Nanobody mutations at an interface with phosphopantetheine adenylyltransferase

The starting design is a 114-residue nanobody, modelled against phosphopantetheine adenylyltransferase with all three CDR loops and part of its framework in contact. Every structure and outcome here is calculated, not measured.

Target: MKTVITYGTFDMFHIGHLKLLERAKELGDRLIVAVSSDELNKVKGKKVIIPYDQRAKIVESIKFVDMVIPEDNWEQKIKDVKDNNVDIFVMGDDWEGKFDFLKEHCEVVYLSRTKNVSTTQFKNSAESIIKLLEQMVKELE

Starting nanobody: DVQLQESGGGLVQAGGSLRLSCAASGSIDKIPLIGWWRQAPGKEREFVARIEGNSDIELADSVKGRFTISIDSAENTLALQMNRLKPEDTAVYYCFAAYPATYWGQGTQVTVSS

In silico complex, binder last:
Amino acid sequence: MKTVITYGTFDMFHIGHLKLLERAKELGDRLIVAVSSDELNKVKGKKVIIPYDQRAKIVESIKFVDMVIPEDNWEQKIKDVKDNNVDIFVMGDDWEGKFDFLKEHCEVVYLSRTKNVSTTQFKNSAESIIKLLEQMVKELE
Amino acid sequence: DVQLQESGGGLVQAGGSLRLSCAASGSIDKIPLIGWWRQAPGKEREFVARIEGNSDIELADSVKGRFTISIDSAENTLALQMNRLKPEDTAVYYCFAAYPATYWGQGTQVTVSS
């Protein structure tokens, strides 16, 4: 049995997330997904719209996902790999080279991501629209 | 262990600019999260800017449009370009890295006079 692990925020889950999870599952027999906690994202300065409990529940419901664990801190990855007997650590290639320190413990794979689909792009567009609308309201006063 | 050393702090008048630099002992291109936090007197340390992964940049709302974060791979440094500085930007600025543990630099003082 080959165990695969991947990490992510999975905020505002979209098809890019789903395709990554499917491809990660195809590398092995069991897929563990670590979902970043609200506290970790706050420390990282990462804006997250959907609370952890909902993000984790959505990911847990995906048919390719066998187990969800929280990501509470940066230090846990080596422990998670060892505790879960992980064979393959997978991330999107926007992380290329960033987790090579894990190669001492398991295979590390970086997968190309679906272009032009990201939660960050959607959030930035929505924020721009909101700011424009707010300015227009002020000008009518 | 990653060792981080900040430089470029100093005293500047409001409206001025400073460029902070952070030198890392290991390859900065292998660090998953690197950025800048700051701590003003009597306040908790707060997020300023970070680079996550290879290209995911985020800045705090209070500095967007004024500050720019970048990596110089050839010099193995992280930079923070700070423009249109305000007295509210006065703080000790810390370089921060996560790889795989968390590491902080010693801090560099930025003082913005009115």

Numbering is sequential along each chain, not by an antibody scheme. Binder Pro32, Leu33 and CDR3 cover an aromatic patch formed by target Trp74, Trp95, Phe99 and Phe101. Binder Glu52, Glu58 and Asp61 form salt bridges with target Lys44, Lys46 and Lys47, while binder Asn54 hydrogen-bonds to the backbone of target Asp94 and Glu96. Each variant is made from, and compared with, the baseline: the best design up to that point.

Variant 1. K30F with E58R is computed to be unfavorable. CDR1 position 30 only grazes the target with either side chain. In CDR2, Arg58 gives up the salt bridge to target Lys47, and binder Glu52 loses its bridge to target Lys46. A positive charge probably suits this lysine-rich loop poorly.

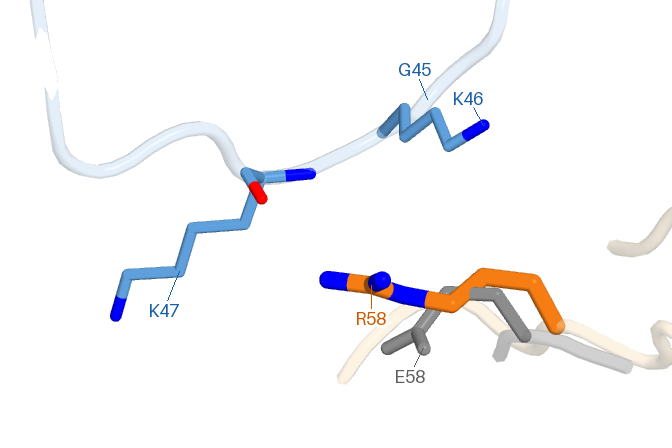
E58R beside target Gly45, Lys46 and Lys47, with the old side chain gray, the new one orange and target residues blue. Throughout, dashed lines are the polar contacts of just the one model drawn; some don't hold up in repeat predictions, and the text doesn't count them.

Variant 2. K30Y, E52K and A101D together are far inferior by the score, and no reliable pose emerges. Glu52 pairs with target Lys44 and Lys46 in the baseline, so a lysine there may be repelled. Asp101 could likewise be repelled by target Glu75.

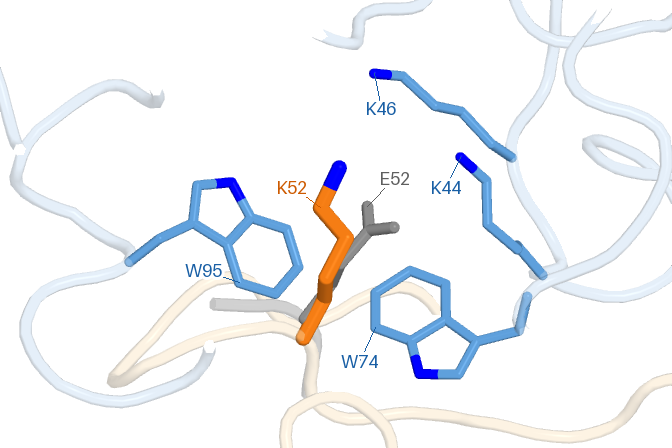
E52K with target Lys44, Lys46, Trp74 and Trp95.

Variant 3. I31L, E52D and T102V leave the score essentially level, and the baseline stays. Leu31 keeps the backbone hydrogen bond to target Lys98. The shorter Asp52 loses both salt bridges, and Val102 trades hydrogen bonds with target Glu75 for packing against Trp74. Binder Tyr99 also reaches target Trp74 and Phe99, so added packing may offset the polar losses.

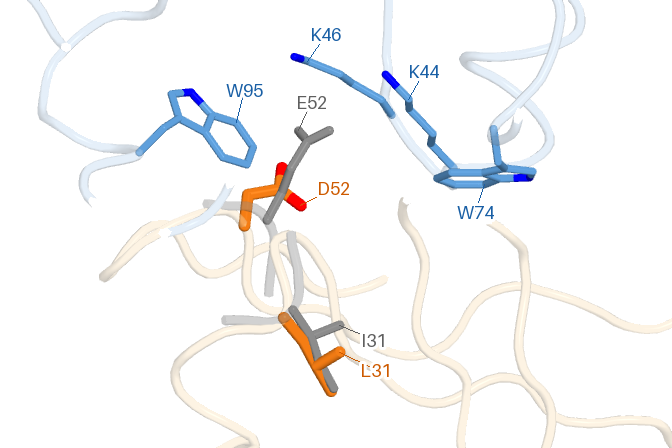
E52D and I31L with target Lys44, Lys46, Trp74 and Trp95.

Variant 4. G53W alone is computed to be strongly unfavorable, and the model cannot place the binder with confidence. Gly53 in CDR2 lightly brushes target Asp94, Trp95 and Lys98. There may be no room for a side chain, or the loop may need glycine's backbone freedom.

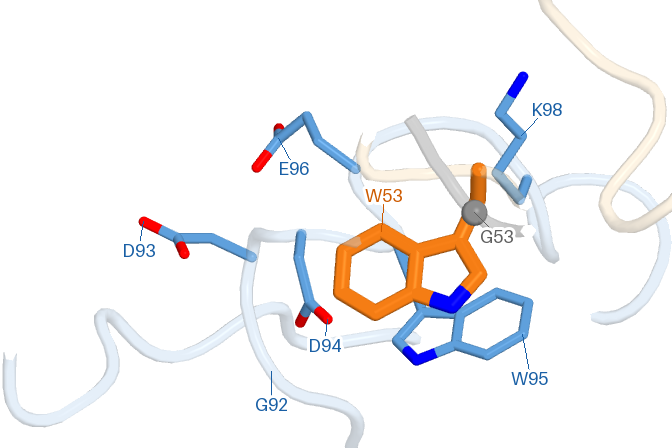
G53W laid onto the earlier design's pose, with target Gly92 through Glu96 and Lys98.

Variant 5. The pair G53F and P100Y also scores far below the baseline, without a dependable pose. Another ring at position 53 could account for this, leaving it unclear whether tyrosine can replace Pro100 against target Phe101.

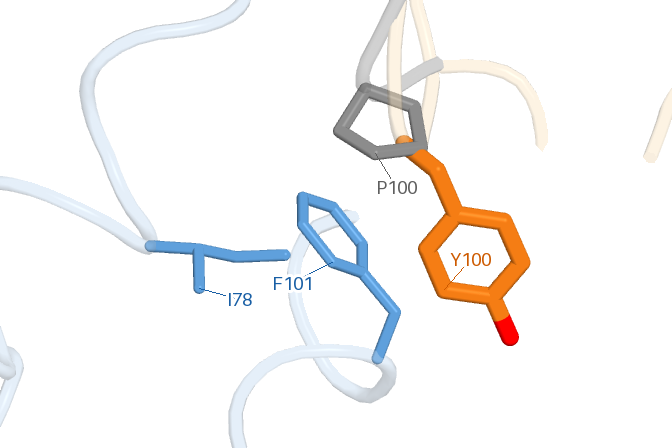
P100Y with target Ile78 and Phe101.

Variant 6. A101S is computed to be neutral and is not kept. Alanine and serine at this CDR3 position both make only marginal contact with target Glu75.

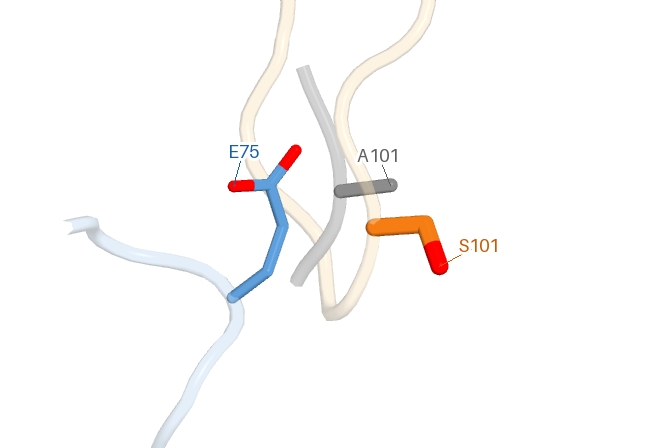
A101S with target Glu75.

Variant 7. L33Y with P100L is superior by the score and becomes the baseline. Tyr33 in CDR1 retains leucine's packing against target Lys44 and Trp74 and adds a hydrogen bond to the Lys44 backbone. Leu100, like the proline, rests on target Phe101. A ring with a polar tip plausibly suits the border between aromatic and polar surface, but either mutation could supply the gain.

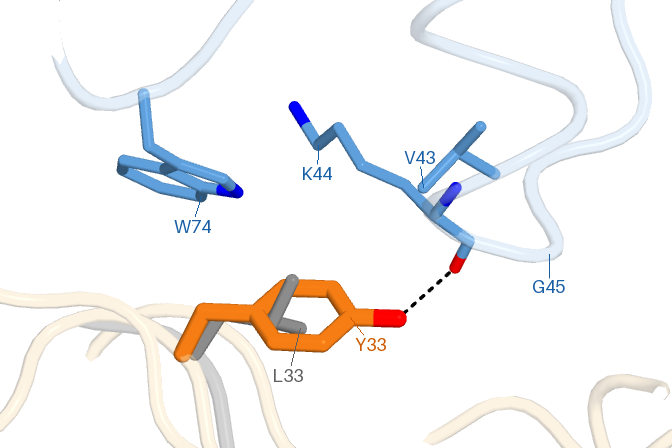
L33Y with target Val43, Lys44, Gly45 and Trp74.

Variant 8. Combining P32L, E52F and Y99F is computed to be highly unfavorable, and the pose becomes uncertain. The mutations replace the proline lying on target Trp95, Lys98 and Phe99, remove the acid serving target Lys44 and Lys46, and strip the hydroxyl from the ring on target Phe101. Their effects cannot be separated here.

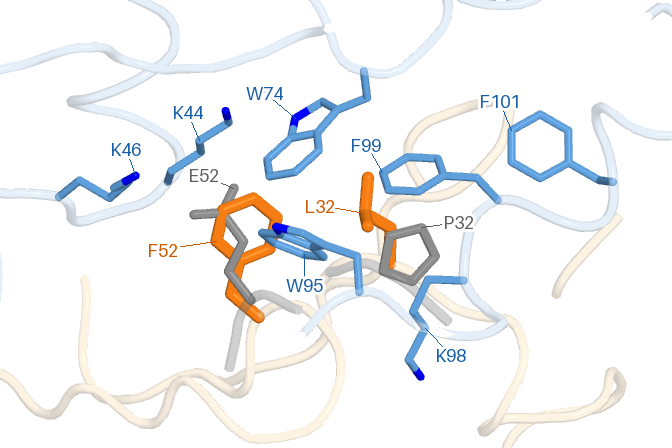
P32L and E52F with target Lys44, Lys46, Trp74, Trp95, Lys98, Phe99 and Phe101.

Variant 9. L100V is computed to be favorable and is carried forward. Both side chains pack against target Phe101, and binder Phe47 loses a contact with target Lys44, so the contacts do not explain the gain. The compact, branched valine may simply fit the loop better.

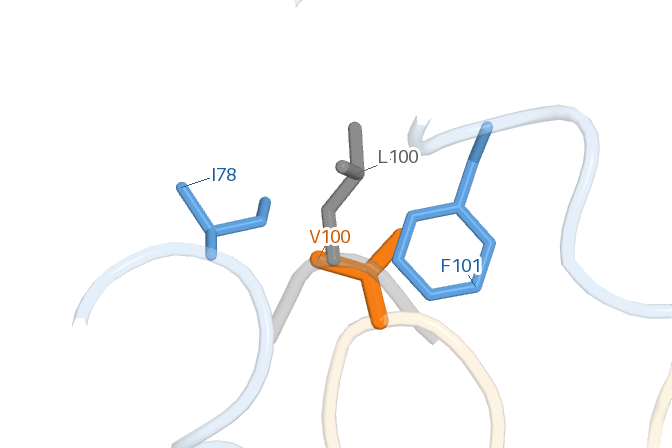
L100V with target Ile78 and Phe101.

Variant 10. S55D, F96W and A98M together are superior by the score, giving a new baseline. Position 55 makes no lasting contact before or after. In CDR3, Trp96 reaches target Lys44, which Phe96 did not, and Met98 spans target Lys44 and Trp74, where alanine met only Trp74. Binder Tyr33 gains packing on target Trp95, and binder Arg50 a hydrogen bond to the target Gly45 backbone. Target Lys44 loses its hydrogen bond from Tyr33 and its salt bridge with Glu52, which suggests that enclosing its hydrocarbon stem can outweigh those polar contacts.

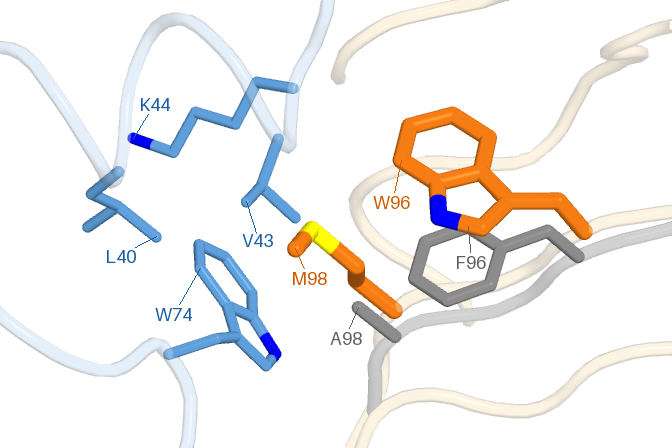
A98M and F96W with target Leu40, Val43, Lys44 and Trp74.

Variant 11. With D29F, Y33H and G53D, the design is markedly inferior by the score. Phe29 loses the backbone hydrogen bond to target Lys98, while His33 keeps tyrosine's packing partners. Asp53 makes no steady contact, and neighboring Asn54 loses its hydrogen bonds to target Asp94, again suggesting that this turn needs glycine.

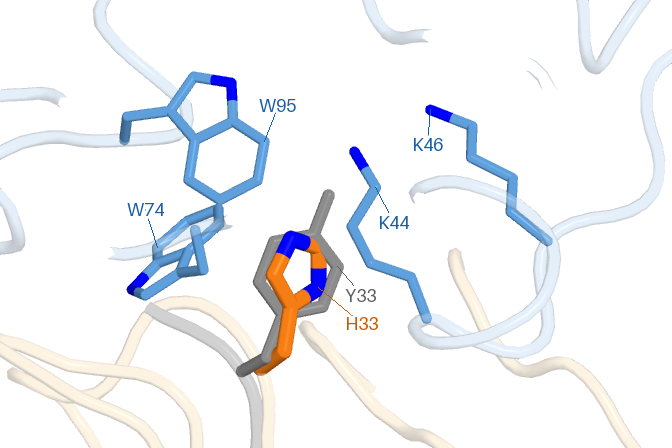
Y33H with target Lys44, Lys46, Trp74 and Trp95.

Variant 12. Y33Q, N54G and M98D are jointly computed to be very unfavorable. Gln33, Asp98 and the unchanged binder Trp96 all lose contact with target Lys44, and Gly54 forfeits the hydrogen bonds to target Asp94 and Glu96. Binder Thr102 also loses a hydrogen bond to target Glu75. Weakening several anchors at once probably explains the large drop.

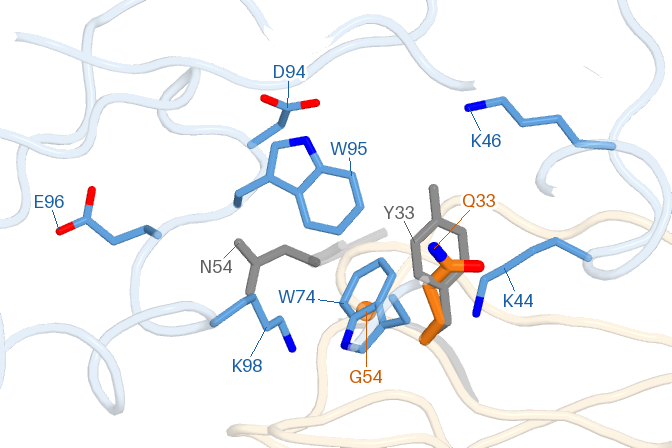
Y33Q and N54G with target Lys44, Lys46, Trp74, Asp94, Trp95, Glu96 and Lys98.

Variant 13. P32L by itself is far inferior by the score. Leucine touches the same target residues, Trp74, Trp95, Lys98 and Phe99, so the contacts offer no explanation. Proline's rigid ring may shape CDR1 or fit this aromatic patch more closely.

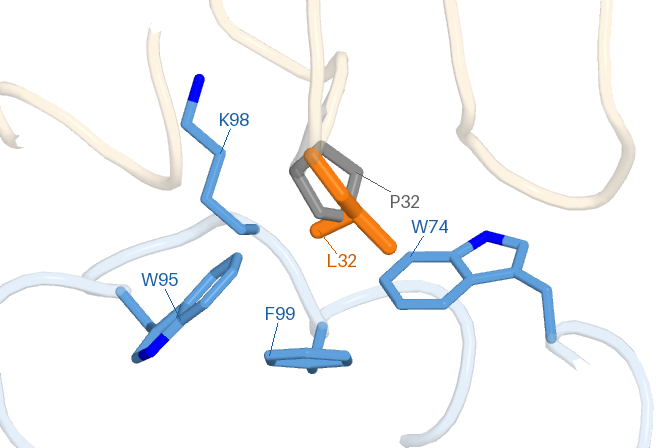
P32L with target Trp74, Trp95, Lys98 and Phe99.

Variant 14. E52W plus Y99N is computed to be strongly unfavorable. Trp52 adds packing against target Lys44 and Trp74 but cannot form the salt bridge to Lys46. Binder Pro32 and Tyr33 lose contact with those same Trp74 and Lys44 residues, respectively, suggesting crowding. Asn99 still meets target Phe101 but lacks the backbone hydrogen bond to Trp74.

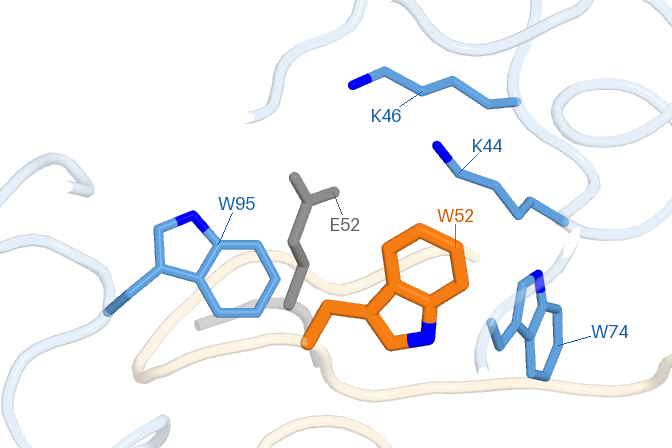
E52W with target Lys44, Lys46, Trp74 and Trp95.

Variant 15. V100P, which restores the starting residue, is much inferior by the score. Proline now misses target Phe101, binder Met98 leaves target Lys44, and binder Tyr99 loses its backbone hydrogen bond to target Trp74. Proline probably constrains the remodelled CDR3 into a less suitable shape.

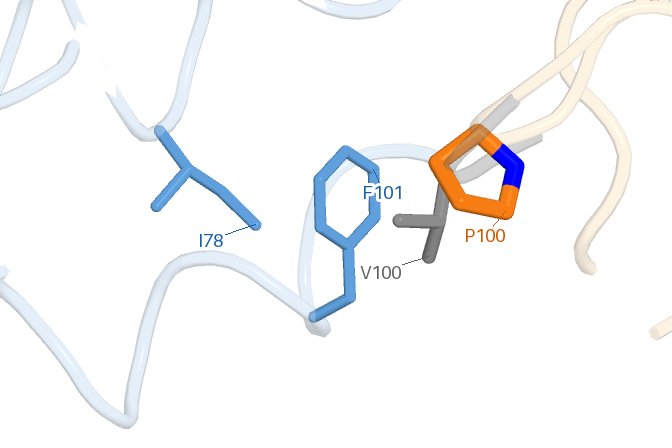
V100P with target Ile78 and Phe101.

Variant 16. The computed effect of M98F with V100S is highly unfavorable. Phe98 retains target Trp74 but not Lys44, and the small, polar Ser100 no longer packs against target Phe101. Binder Asn54 also loses its hydrogen bond to target Glu96. Either mutation may be responsible.

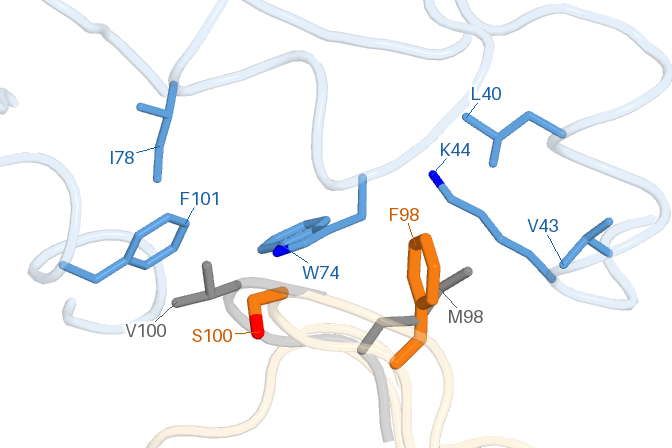
M98F and V100S with target Leu40, Val43, Lys44, Trp74, Ile78 and Phe101.

Variant 17. I31M with Y99L scores about even with the baseline and is not adopted. Met31 loses the backbone hydrogen bond to target Lys98. Leu99 preserves both the bond to target Trp74 and the packing on Phe101, so an aromatic ring appears dispensable here.

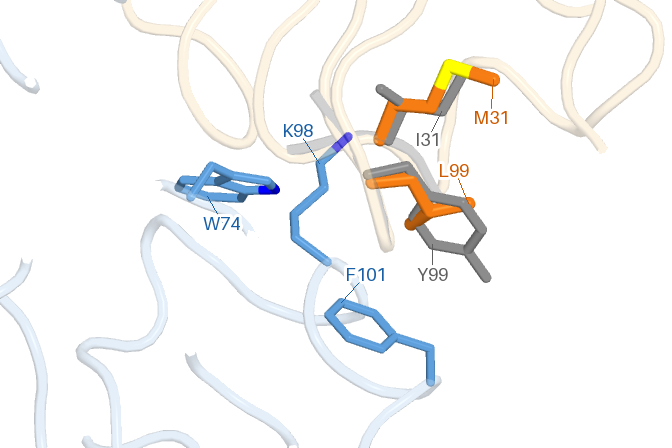
Y99L and I31M with target Trp74, Lys98 and Phe101.

The best design is variant 10, carrying L33Y, S55D, F96W, A98M and P100V relative to the start. It is far superior to the starting design by the score, and its interface is predicted with confidence.

Final nanobody: DVQLQESGGGLVQAGGSLRLSCAASGSIDKIPYIGWWRQAPGKEREFVARIEGNDDIELADSVKGRFTISIDSAENTLALQMNRLKPEDTAVYYCWAMYVATYWGQGTQVTVSS

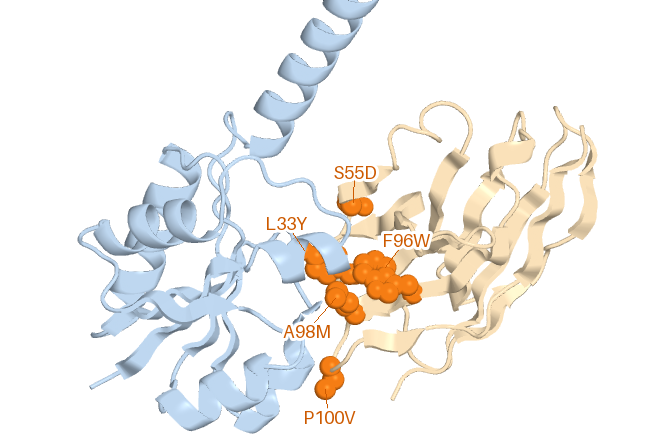
The whole final complex, with the target pale blue, the binder pale orange and side chains that differ from the start as orange spheres.

The predictions favor a binder that covers the target's aromatic patch and encloses the stem of its Lys44. The clearest preferences, from single mutations, are Pro32 on the aromatic patch, Gly53 beside target Asp94 and Trp95, and Val100 on target Phe101. Tyr33, Trp96 and Met98 supply large, mostly nonpolar side chains around target Lys44 and Trp74, although their support comes from combined mutations. Position 99 appears to accept tyrosine or leucine.

Around this core, the predictions favor acidic residues facing target Lys46 and Lys47, Asn54 against the target Asp94–Glu96 backbone, and Thr102 or compensating packing near target Glu75. They disfavor bulk at 53, leucine at 32 and a return to proline at 100. Less certainly, they argue against positive charge at 52 or 58, aromatic rings at 52, and small polar residues at 98 to 100.